# Minibinder design against a Coriobacteriia 8-oxo-dGTP diphosphatase

The target is an 8-oxo-dGTP diphosphatase from Coriobacteriia, possibly a single domain of the protein. Enzymes of this kind break down an oxidized nucleotide before it can enter DNA.

Target sequence: MSDKNLHVAAAIIVRDGAVLAAQRSHGMKDGWELPGGKLEPGETSEDACRREIREELGLELGVLWPFTTVRHSYPEFGIEMDVFCAPVASDAEPQMLDHEALRWLGRDELLSVDWLPADLEVVRSLGLAWSDVFDSMHM

The starting binder has 69 residues and meets the target mainly through its helix 3.

Starting binder: PPSVDPDLVDSLSDEELEAAMAVFQDFIENIVPDTPEAKTASHAAQFTWWWLSKTLAGQRRRSRRRARQ

Predicted complex (target, then binder):
Amino acid sequence: MSDKNLHVAAAIIVRDGAVLAAQRSHGMKDGWELPGGKLEPGETSEDACRREIREELGLELGVLWPFTTVRHSYPEFGIEMDVFCAPVASDAEPQMLDHEALRWLGRDELLSVDWLPADLEVVRSLGLAWSDVFDSMHM
Amino acid sequence: PPSVDPDLVDSLSDEELEAAMAVFQDFIENIVPDTPEAKTASHAAQFTWWWLSKTLAGQRRRSRRRARQ
Repeated sequence: MSDKNLHVAAAIIVRDGAVLAAQRSHGMKDGWELPGGKLEPGETSEDACRREIREELGLELGVLWPFTTVRHSYPEFGIEMDVFCAPVASDAEPQMLDHEALRWLGRDELLSVDWLPADLEVVRSLGLAWSDVFDSMHM
Repeated sequence: PPSVDPDLVDSLSDEELEAAMAVFQDFIENIVPDTPEAKTASHAAQFTWWWLSKTLAGQRRRSRRRARQ
């Protein structure tokens, strides 16, 4: 019945073959996420992604490569999450402006944290596509 | 399962957001996700907790900026 739909953008931030995972709060004891957030009115997903990463991590992202869109419907609302791959320089230093922990995860470590369910779907897809995604970004 | 009207989340105070997050956290910690229905309820609750947390973080950033002025 509900047609309420939440539109979010998230970033797979890549440095030297590793992906950034972030943990919001010990109040949600295992809540690891790909950084991101809700679109504001009039924003594109790409604009929201850049804004959220600046606000949460203090990073200015360069090229964003669309990776996937995740959609879920629940009784009270739906979500649509647009996910981008965002390569960063080897010396990029994300700041913890909004999170309580950050980790860089290599391919074999992608499932070493307890991801929120929507993010886990993305992370599993990334693991399956790892070589294709990372080779493409070096072009 | 606990719920919150998505249209009202942005109108909640910090204290109301914290209270709602605690309710969702309690549900998440106590549900046994052993059926498709329970798994769906758990996932919805975890996303809602995330959304409340994002909203609270944004409100706190704005409050810190005002305090510096």

The site combines a nonpolar surface (target L6, V8, Y74, F77, I79, L116 and P117), a loop carrying R24 and M28, and an acidic patch (E52, E55, E56 and D98). Target K4 and K38 add positive charge.

All structures and binding effects here are computed, and none has been tested experimentally. Each trial mutates the running best, which is initially the starting binder. Mutated positions always belong to the binder.

## The face of helix 3

In trial 1, when Q to Y at position 46, W to E at position 51 and T to E at position 55 are introduced together, predicted binding is greatly weakened. The model cannot place this variant reliably, so its contacts are unknown. Beforehand, binder Q46 rests on target M28 and P117, W51 lies against target L6 and K38, and T55 grazes that lysine. Replacing a large ring with a charge beside a leucine is a plausible cost, but the mutations cannot be separated.

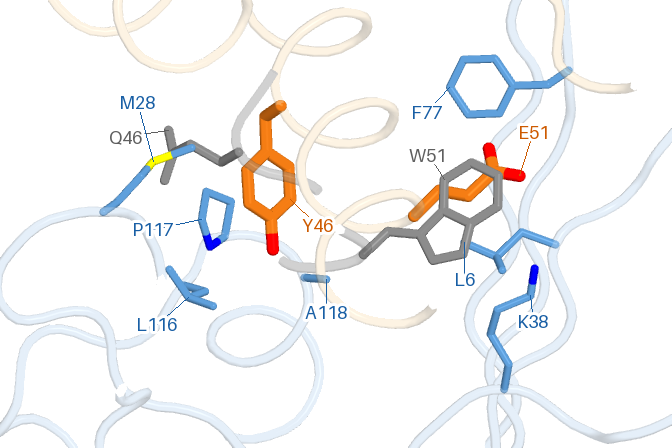
Q to Y at position 46 and W to E at position 51 near target L6, M28, K38 and P117, with old side chains gray, new ones orange and target residues blue. Here and below, any dashes link polar atoms that lie close in one sampled model; the text counts only contacts that most of the models share.

In trial 2, H to I at position 43 renders the binder less potent in the prediction. The histidine, on helix 3, sits against target Y74 and P117, whereas isoleucine only brushes Y74. Binder W50 also loses its hydrogen bond to target E33. A flat ring seems to fit here better than a branched side chain, and the starting binder remains the running best.

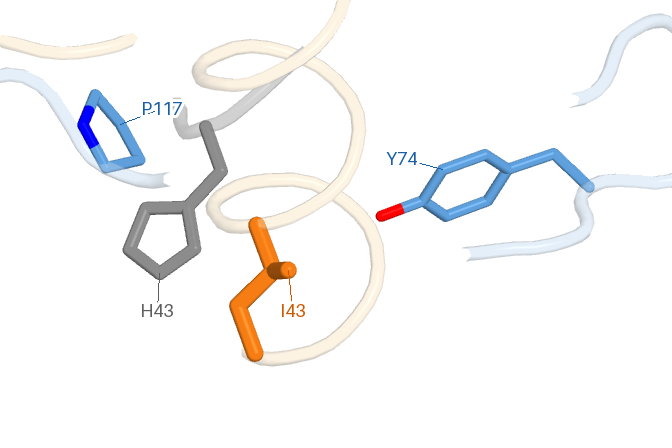
H to I at position 43, with target Y74 and P117.

## Helices 1 and 2 and the loop before helix 3

In trial 3, once P to F at position 6 is made, the modeled interaction is strengthened. Proline in helix 1 touches only target K4, while phenylalanine also reaches target L6 and F77. Binder A44 gains contact with target F77, and W51 with target V8. The ring probably extends the nonpolar interface, and this variant becomes the running best.

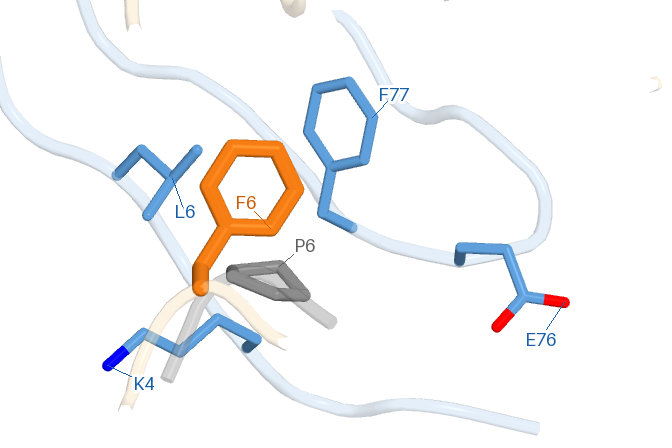
P to F at position 6, with target K4, L6, E76 and F77.

In trial 4, per the model, V to E at position 32 probably leaves recognition of the target intact. Neither side chain makes lasting contact with the target from this loop, which likely explains why the charge is tolerated. The mutation is not kept.

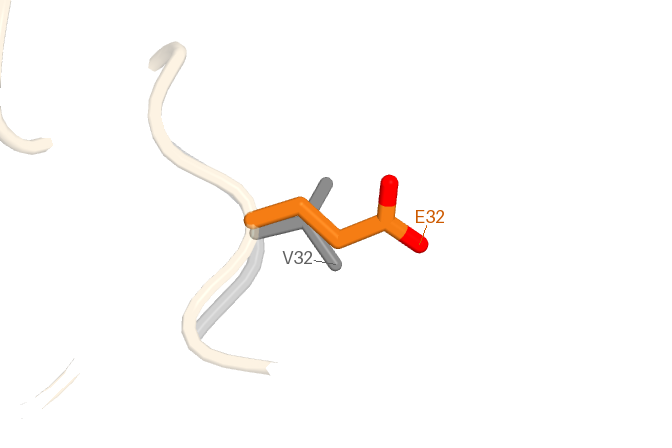
V to E at position 32, with no target residue close enough to draw.

Trial 5 combines Q to E at position 25, D to N at position 34 and P to A at position 36, and affinity will probably stay put. Binder E25 in helix 2 newly skims target M28, while binder I28 loses its contact with that methionine. Positions 34, in the loop, and 36, in helix 3, have no stable target contact before or after. None of these mutations is retained.

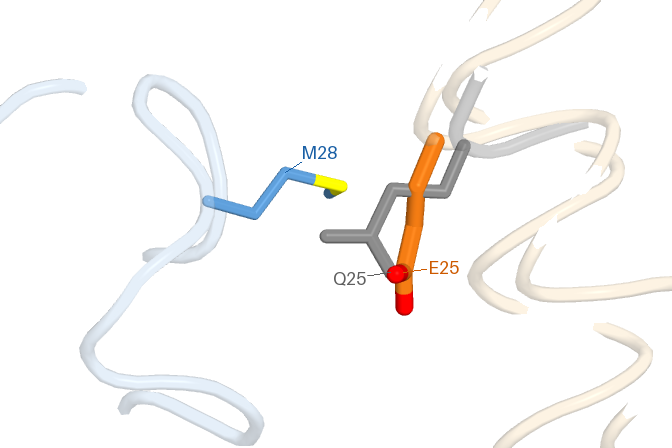
Q to E at position 25, with target M28.

## The center of the site and the acidic patch

In trial 6, against the running best, K to Y at position 54 is predicted to make a far poorer binder. This helix 3 lysine forms salt bridges with target E52 and E56 and a hydrogen bond to the backbone of target G36. Tyrosine contacts target R24 and G36 through K38 and hydrogen bonds to target E33, but cannot replace the charge pairing. Those salt bridges appear to outweigh the lysine's closeness to the positive target R24, and K54 stays.

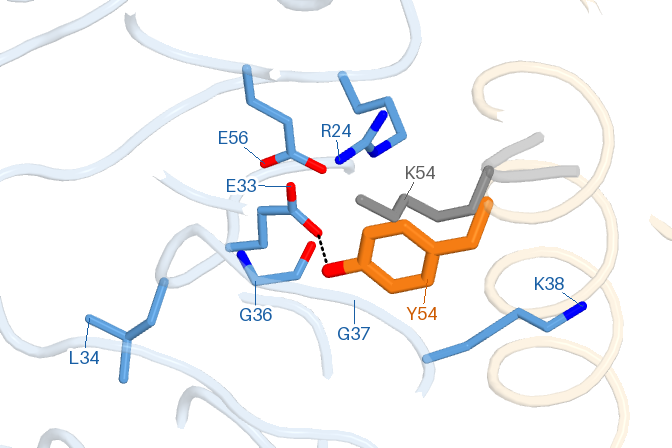
K to Y at position 54, with target R24, E33, G36, K38 and E56.

In trial 7, when W to F at position 50 is introduced, modeled binding is weakened. From the middle of helix 3, tryptophan contacts target V8, G37 and L116 and donates a hydrogen bond to target E33. Phenylalanine is smaller, lacks the ring NH and keeps only V8. Binder K54 also loses its salt bridge to target E52. Both the size and the donor probably matter, and W50 stays.

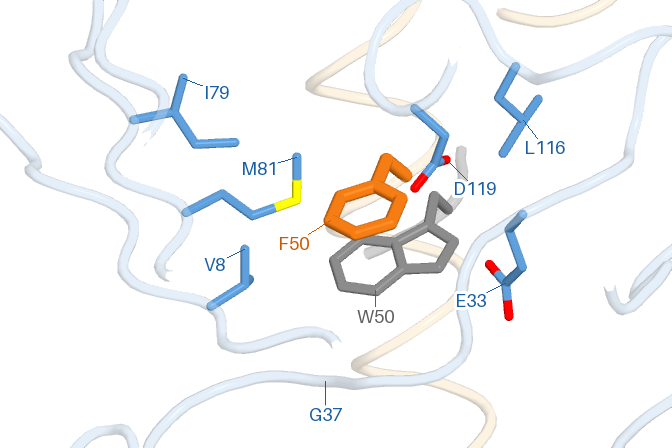
W to F at position 50, with target V8, E33, G37 and L116.

In trial 8, F to I at position 6, D to E at position 10 and A to K at position 57 together render the binder much less potent in the model. Isoleucine keeps target L6 and F77 but loses K4, and binder E10 in helix 1 preserves the salt bridge to target K38. On helix 3, K57 pairs with target D98, which alanine hardly reached. Elsewhere, the salt bridge from binder D7 to target K4 disappears, as does the contact of binder W50 with target L116. These losses may contribute, but do not clearly explain so large a drop. The set is discarded.

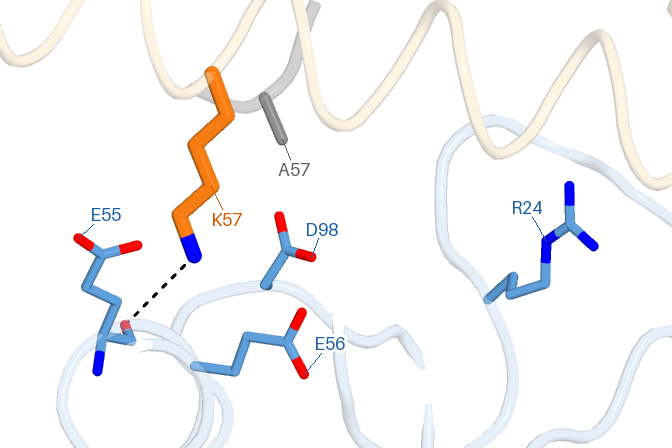
A to K at position 57, with target R24, E55, E56 and D98.

In trial 9, once D to M at position 10, W to F at position 51 and A to L at position 57 are made, the predicted interaction is undermined. Methionine gives up the salt bridge to target K38. Binder F51 keeps target L6 and gains F77, but leaves V8 and K38, and binder T55 loses its hydrogen bond to that same lysine. Binder L57 adds contact with target R24 and H26. The loosened hold on target K38 is a possible cause, and the running best stands.

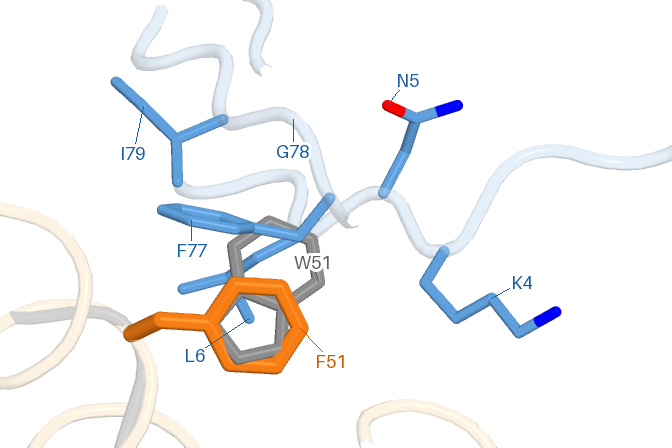
W to F at position 51, with target K4, L6, F77 and I79 and the old binder laid onto the new pose.

In trial 10, per the model, W to Y at position 49, W to F at position 50 and A to K at position 57 probably impair recognition severely. The binder shifts on the target. Its Y49, on helix 3, keeps target M28 but loses S25. Binder F50 gives up target E33, G37 and L116 for L6, I79 and A118, while K57 reaches target E33, E56 and the G36 backbone. Trial 7 shows a predicted cost for F50 alone, but the share of the other mutations is unknown. None is kept.

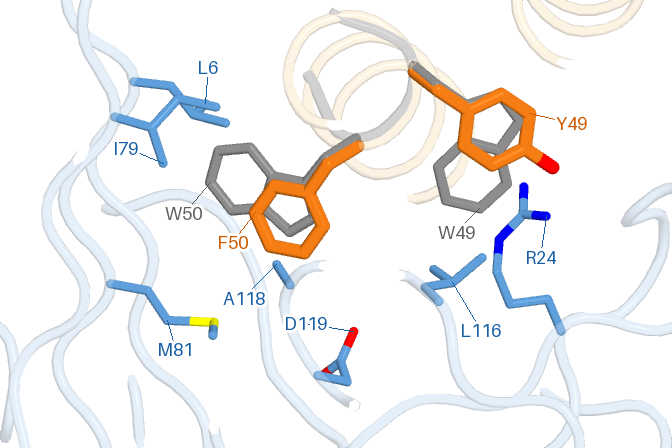
W to F at position 50 and W to Y at position 49, with target L6, R24, I79 and L116 and the old binder laid onto the new pose.

Trial 11 brings I to M at position 28, A to V at position 44 and R to E at position 61, and affinity will probably decrease. The helix 2 methionine loses the contact that isoleucine made with target M28, while valine on helix 3 keeps alanine's partners, target Y74 and F77. Farther along helix 3, arginine's salt bridges to target E55 and D98 give way to a glutamate facing the whole acidic patch. Repulsion is a likely contributor, though it is not isolated, and the set is dropped.

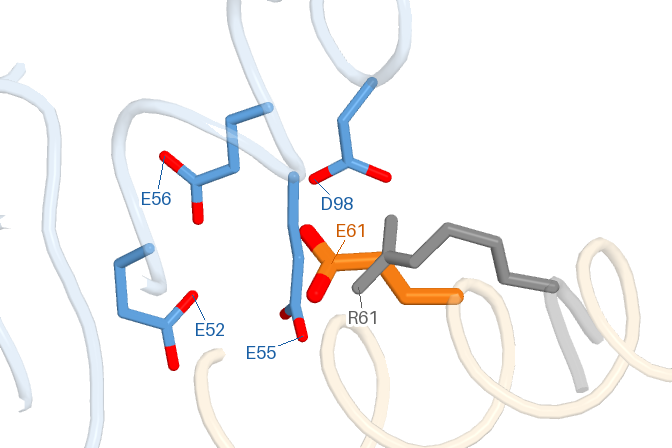
R to E at position 61, with target E52, E55, E56 and D98.

## The rim around target M28, Y74 and P117

In trial 12, against the running best, Q to E at position 25, S to L at position 42 and Q to Y at position 46 are predicted to give a better binder. Glutamine 46 touches only target P117, whereas tyrosine spans target M28, L116 and P117. Binder E25 now rests on target M28, and position 42 on helix 3 still has no persistent contact. The ring's wider coverage is a plausible source of the gain, and suggests that Y46 alone does not explain trial 1. All three mutations join F6 in the running best.

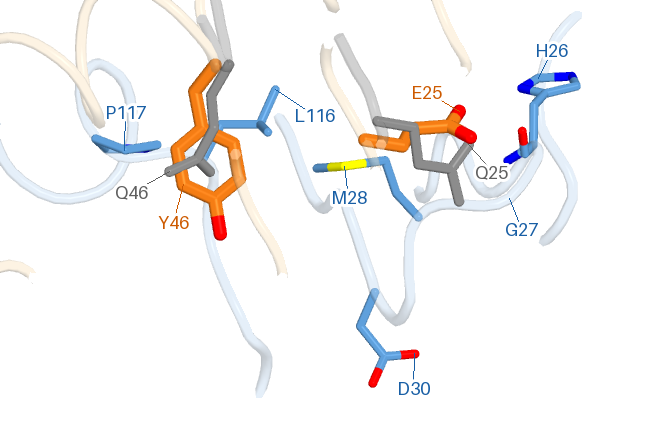
Q to Y at position 46 and Q to E at position 25, with target M28, L116 and P117.

In trial 13, when Y to M at position 46 is introduced, predicted binding is weakened. Methionine retains target P117 but not M28 or L116, and binder S53 loses a hydrogen bond to target R24. This single mutation supports a role for the broad ring, since a flexible nonpolar chain does not replace it. Y46 stays.

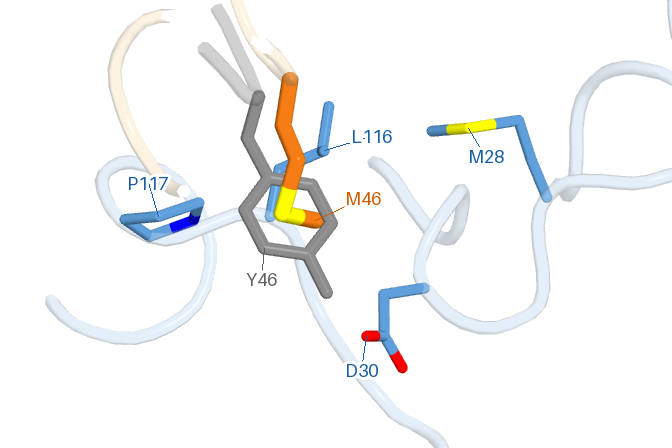
Y to M at position 46, with target M28, L116 and P117.

In trial 14, T to D at position 40 renders the binder neither more nor less potent in the model. Threonine, early in helix 3, leans on target Y74, and aspartate only grazes it. That contact seems to contribute little, and the mutation is not adopted.

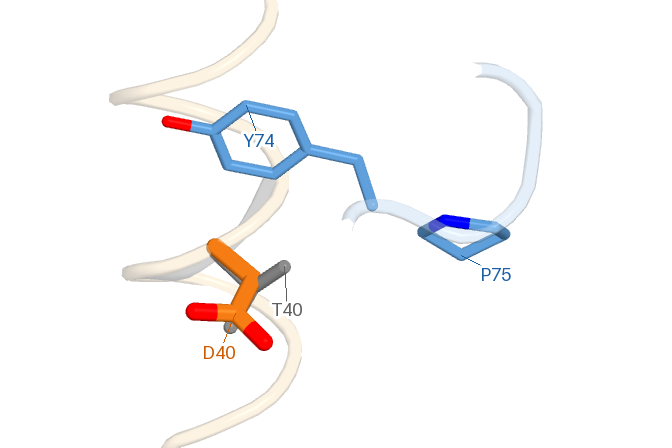
T to D at position 40, with target Y74 and P75.

In trial 15, once Y to Q at position 46, W to Y at position 51 and A to K at position 57 are made, the computed interaction is undermined. Glutamine keeps target M28 but loses L116 and P117. Binder Y51 keeps target L6 and K38 but loses V8. Binder K57 again forms a salt bridge with target D98, which apparently does not offset the reduced packing. The running best is unchanged.

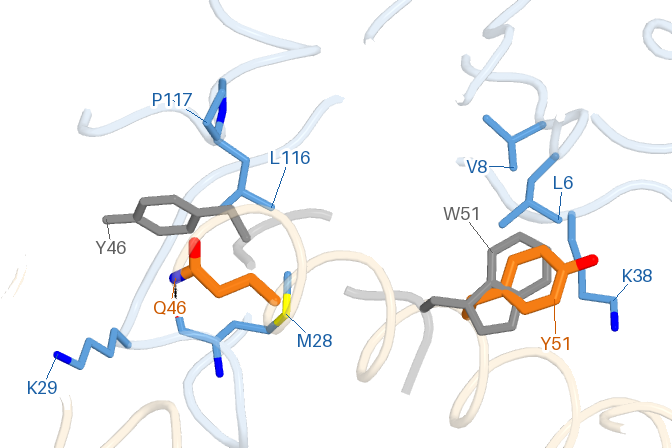
Y to Q at position 46 and W to Y at position 51, with target L6, V8, M28, K38, L116 and P117.

## Along helix 3

In trial 16, per the model, Y to V at position 46, W to R at position 51 and T to Y at position 55 probably impair recognition greatly. No dependable binding arrangement emerges, so any explanation rests on the old contacts. Valine is probably too short to span target M28, L116 and P117, arginine would put positive charge near target K38, and threonine's hydrogen bond to that lysine may be lost. The set is rejected.

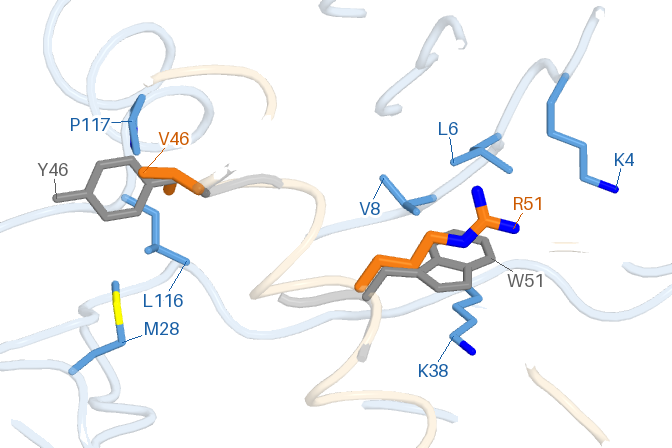
W to R at position 51 and Y to V at position 46, laid onto the earlier design's pose, with target L6, V8, M28, K38 and P117.

Trial 17 combines H to L at position 43, W to V at position 51 and K to Y at position 54, and affinity will probably fall sharply. The binder settles in a different position. Its L43 loses target P117 and scarcely meets Y74, and V51 exchanges target V8 and K38 for F77. Binder Y54 contacts target L6, V8, R24 and G37, but the salt bridges to E52 and E56 are gone. Y54 alone carries a large predicted cost in trial 6, so the other mutations cannot be judged here. None is carried forward.

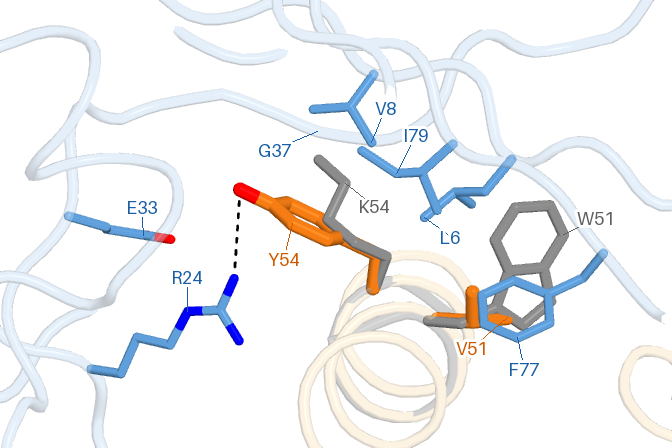
K to Y at position 54 and W to V at position 51, with target L6, V8, R24 and G37 and the old binder laid onto the new pose.

In trial 18, against the running best, W to F at position 50 is predicted to leave a poorer binder. As in trial 7, phenylalanine keeps target V8 and loses G37, L116 and the hydrogen bond to E33. Binder F47 again moves off target L6 toward H72, Y74 and A118. The mutations from trial 12 do not appear to make the tryptophan dispensable, and it stays.

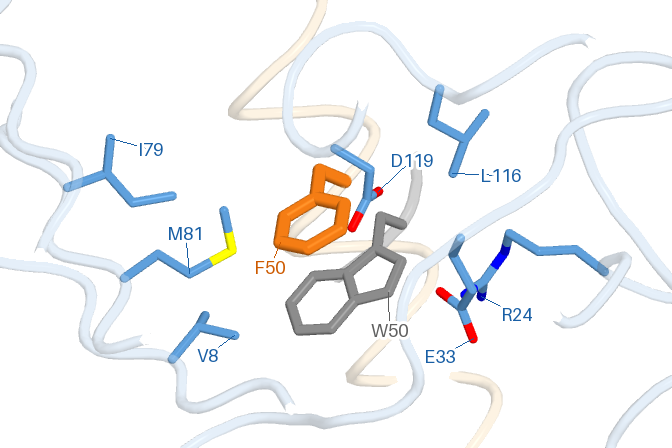
W to F at position 50, with target V8, R24, E33 and L116.

In trial 19, when I to Y at position 28, W to Q at position 51 and R to N at position 61 are introduced, modeled binding is greatly weakened. The binder is displaced, and position 28 trades a light touch on target M28 for one on K29. Binder Q51 retains only target L6. Binder N61 hydrogen bonds to target E52 and E55 in place of arginine's salt bridges to E55 and D98. Lost packing and lost charge pairing may both contribute, and the set is not kept.

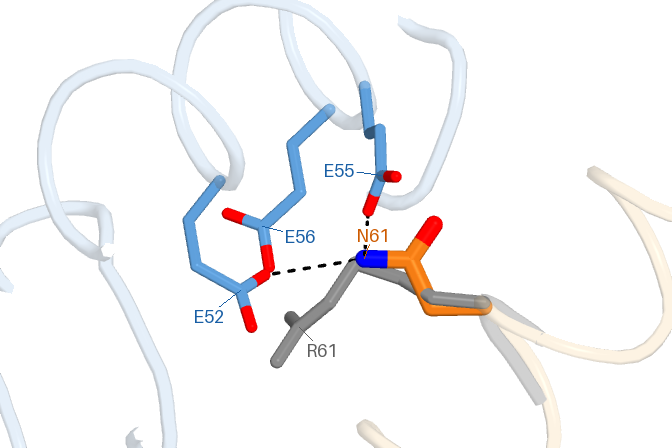
R to N at position 61, with target E52, E55 and E56 and the old binder laid onto the new pose.

## What the target wants from a binder

The best design overall comes from trial 12. It carries P to F at position 6, Q to E at position 25, S to L at position 42 and Q to Y at position 46. Its interface is modeled with confidence, and it is predicted to bind far better than the starting binder.

Final binder: PPSVDFDLVDSLSDEELEAAMAVFEDFIENIVPDTPEAKTALHAAYFTWWWLSKTLAGQRRRSRRRARQ

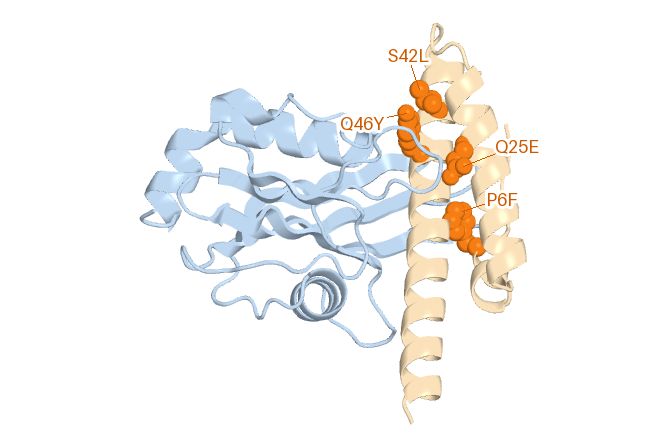
The final complex, with the target pale blue, the binder pale orange and side chains that differ from the start as orange spheres.

The predictions favor broad rings on the target's nonpolar surface. Binder F6 covers target L6 and F77, H43 meets Y74 and P117, and Y46 spans M28, L116 and P117. Binder W50 both packs and hydrogen bonds to target E33. Binder W51, against target L6, V8 and K38, also looks worth keeping: every variant replacing it fares worse in the model, though always alongside other mutations. Binder F47 lies centrally but is never varied.

The predictions also favor positive charge toward the acidic patch, most clearly at binder K54 and, on evidence from combined mutations, at R61. Binder D7 and D10 complement target K4 and K38. Positions 32 and 40 tolerate the acidic residues tried, with no predicted gain.

The changes to avoid, by these predictions, are shrinking the central tryptophans, replacing the rings at positions 43 and 46 with aliphatic chains, and removing or reversing the positive charges that face the acidic patch. A new salt bridge from position 57 does not rescue any variant that contains it.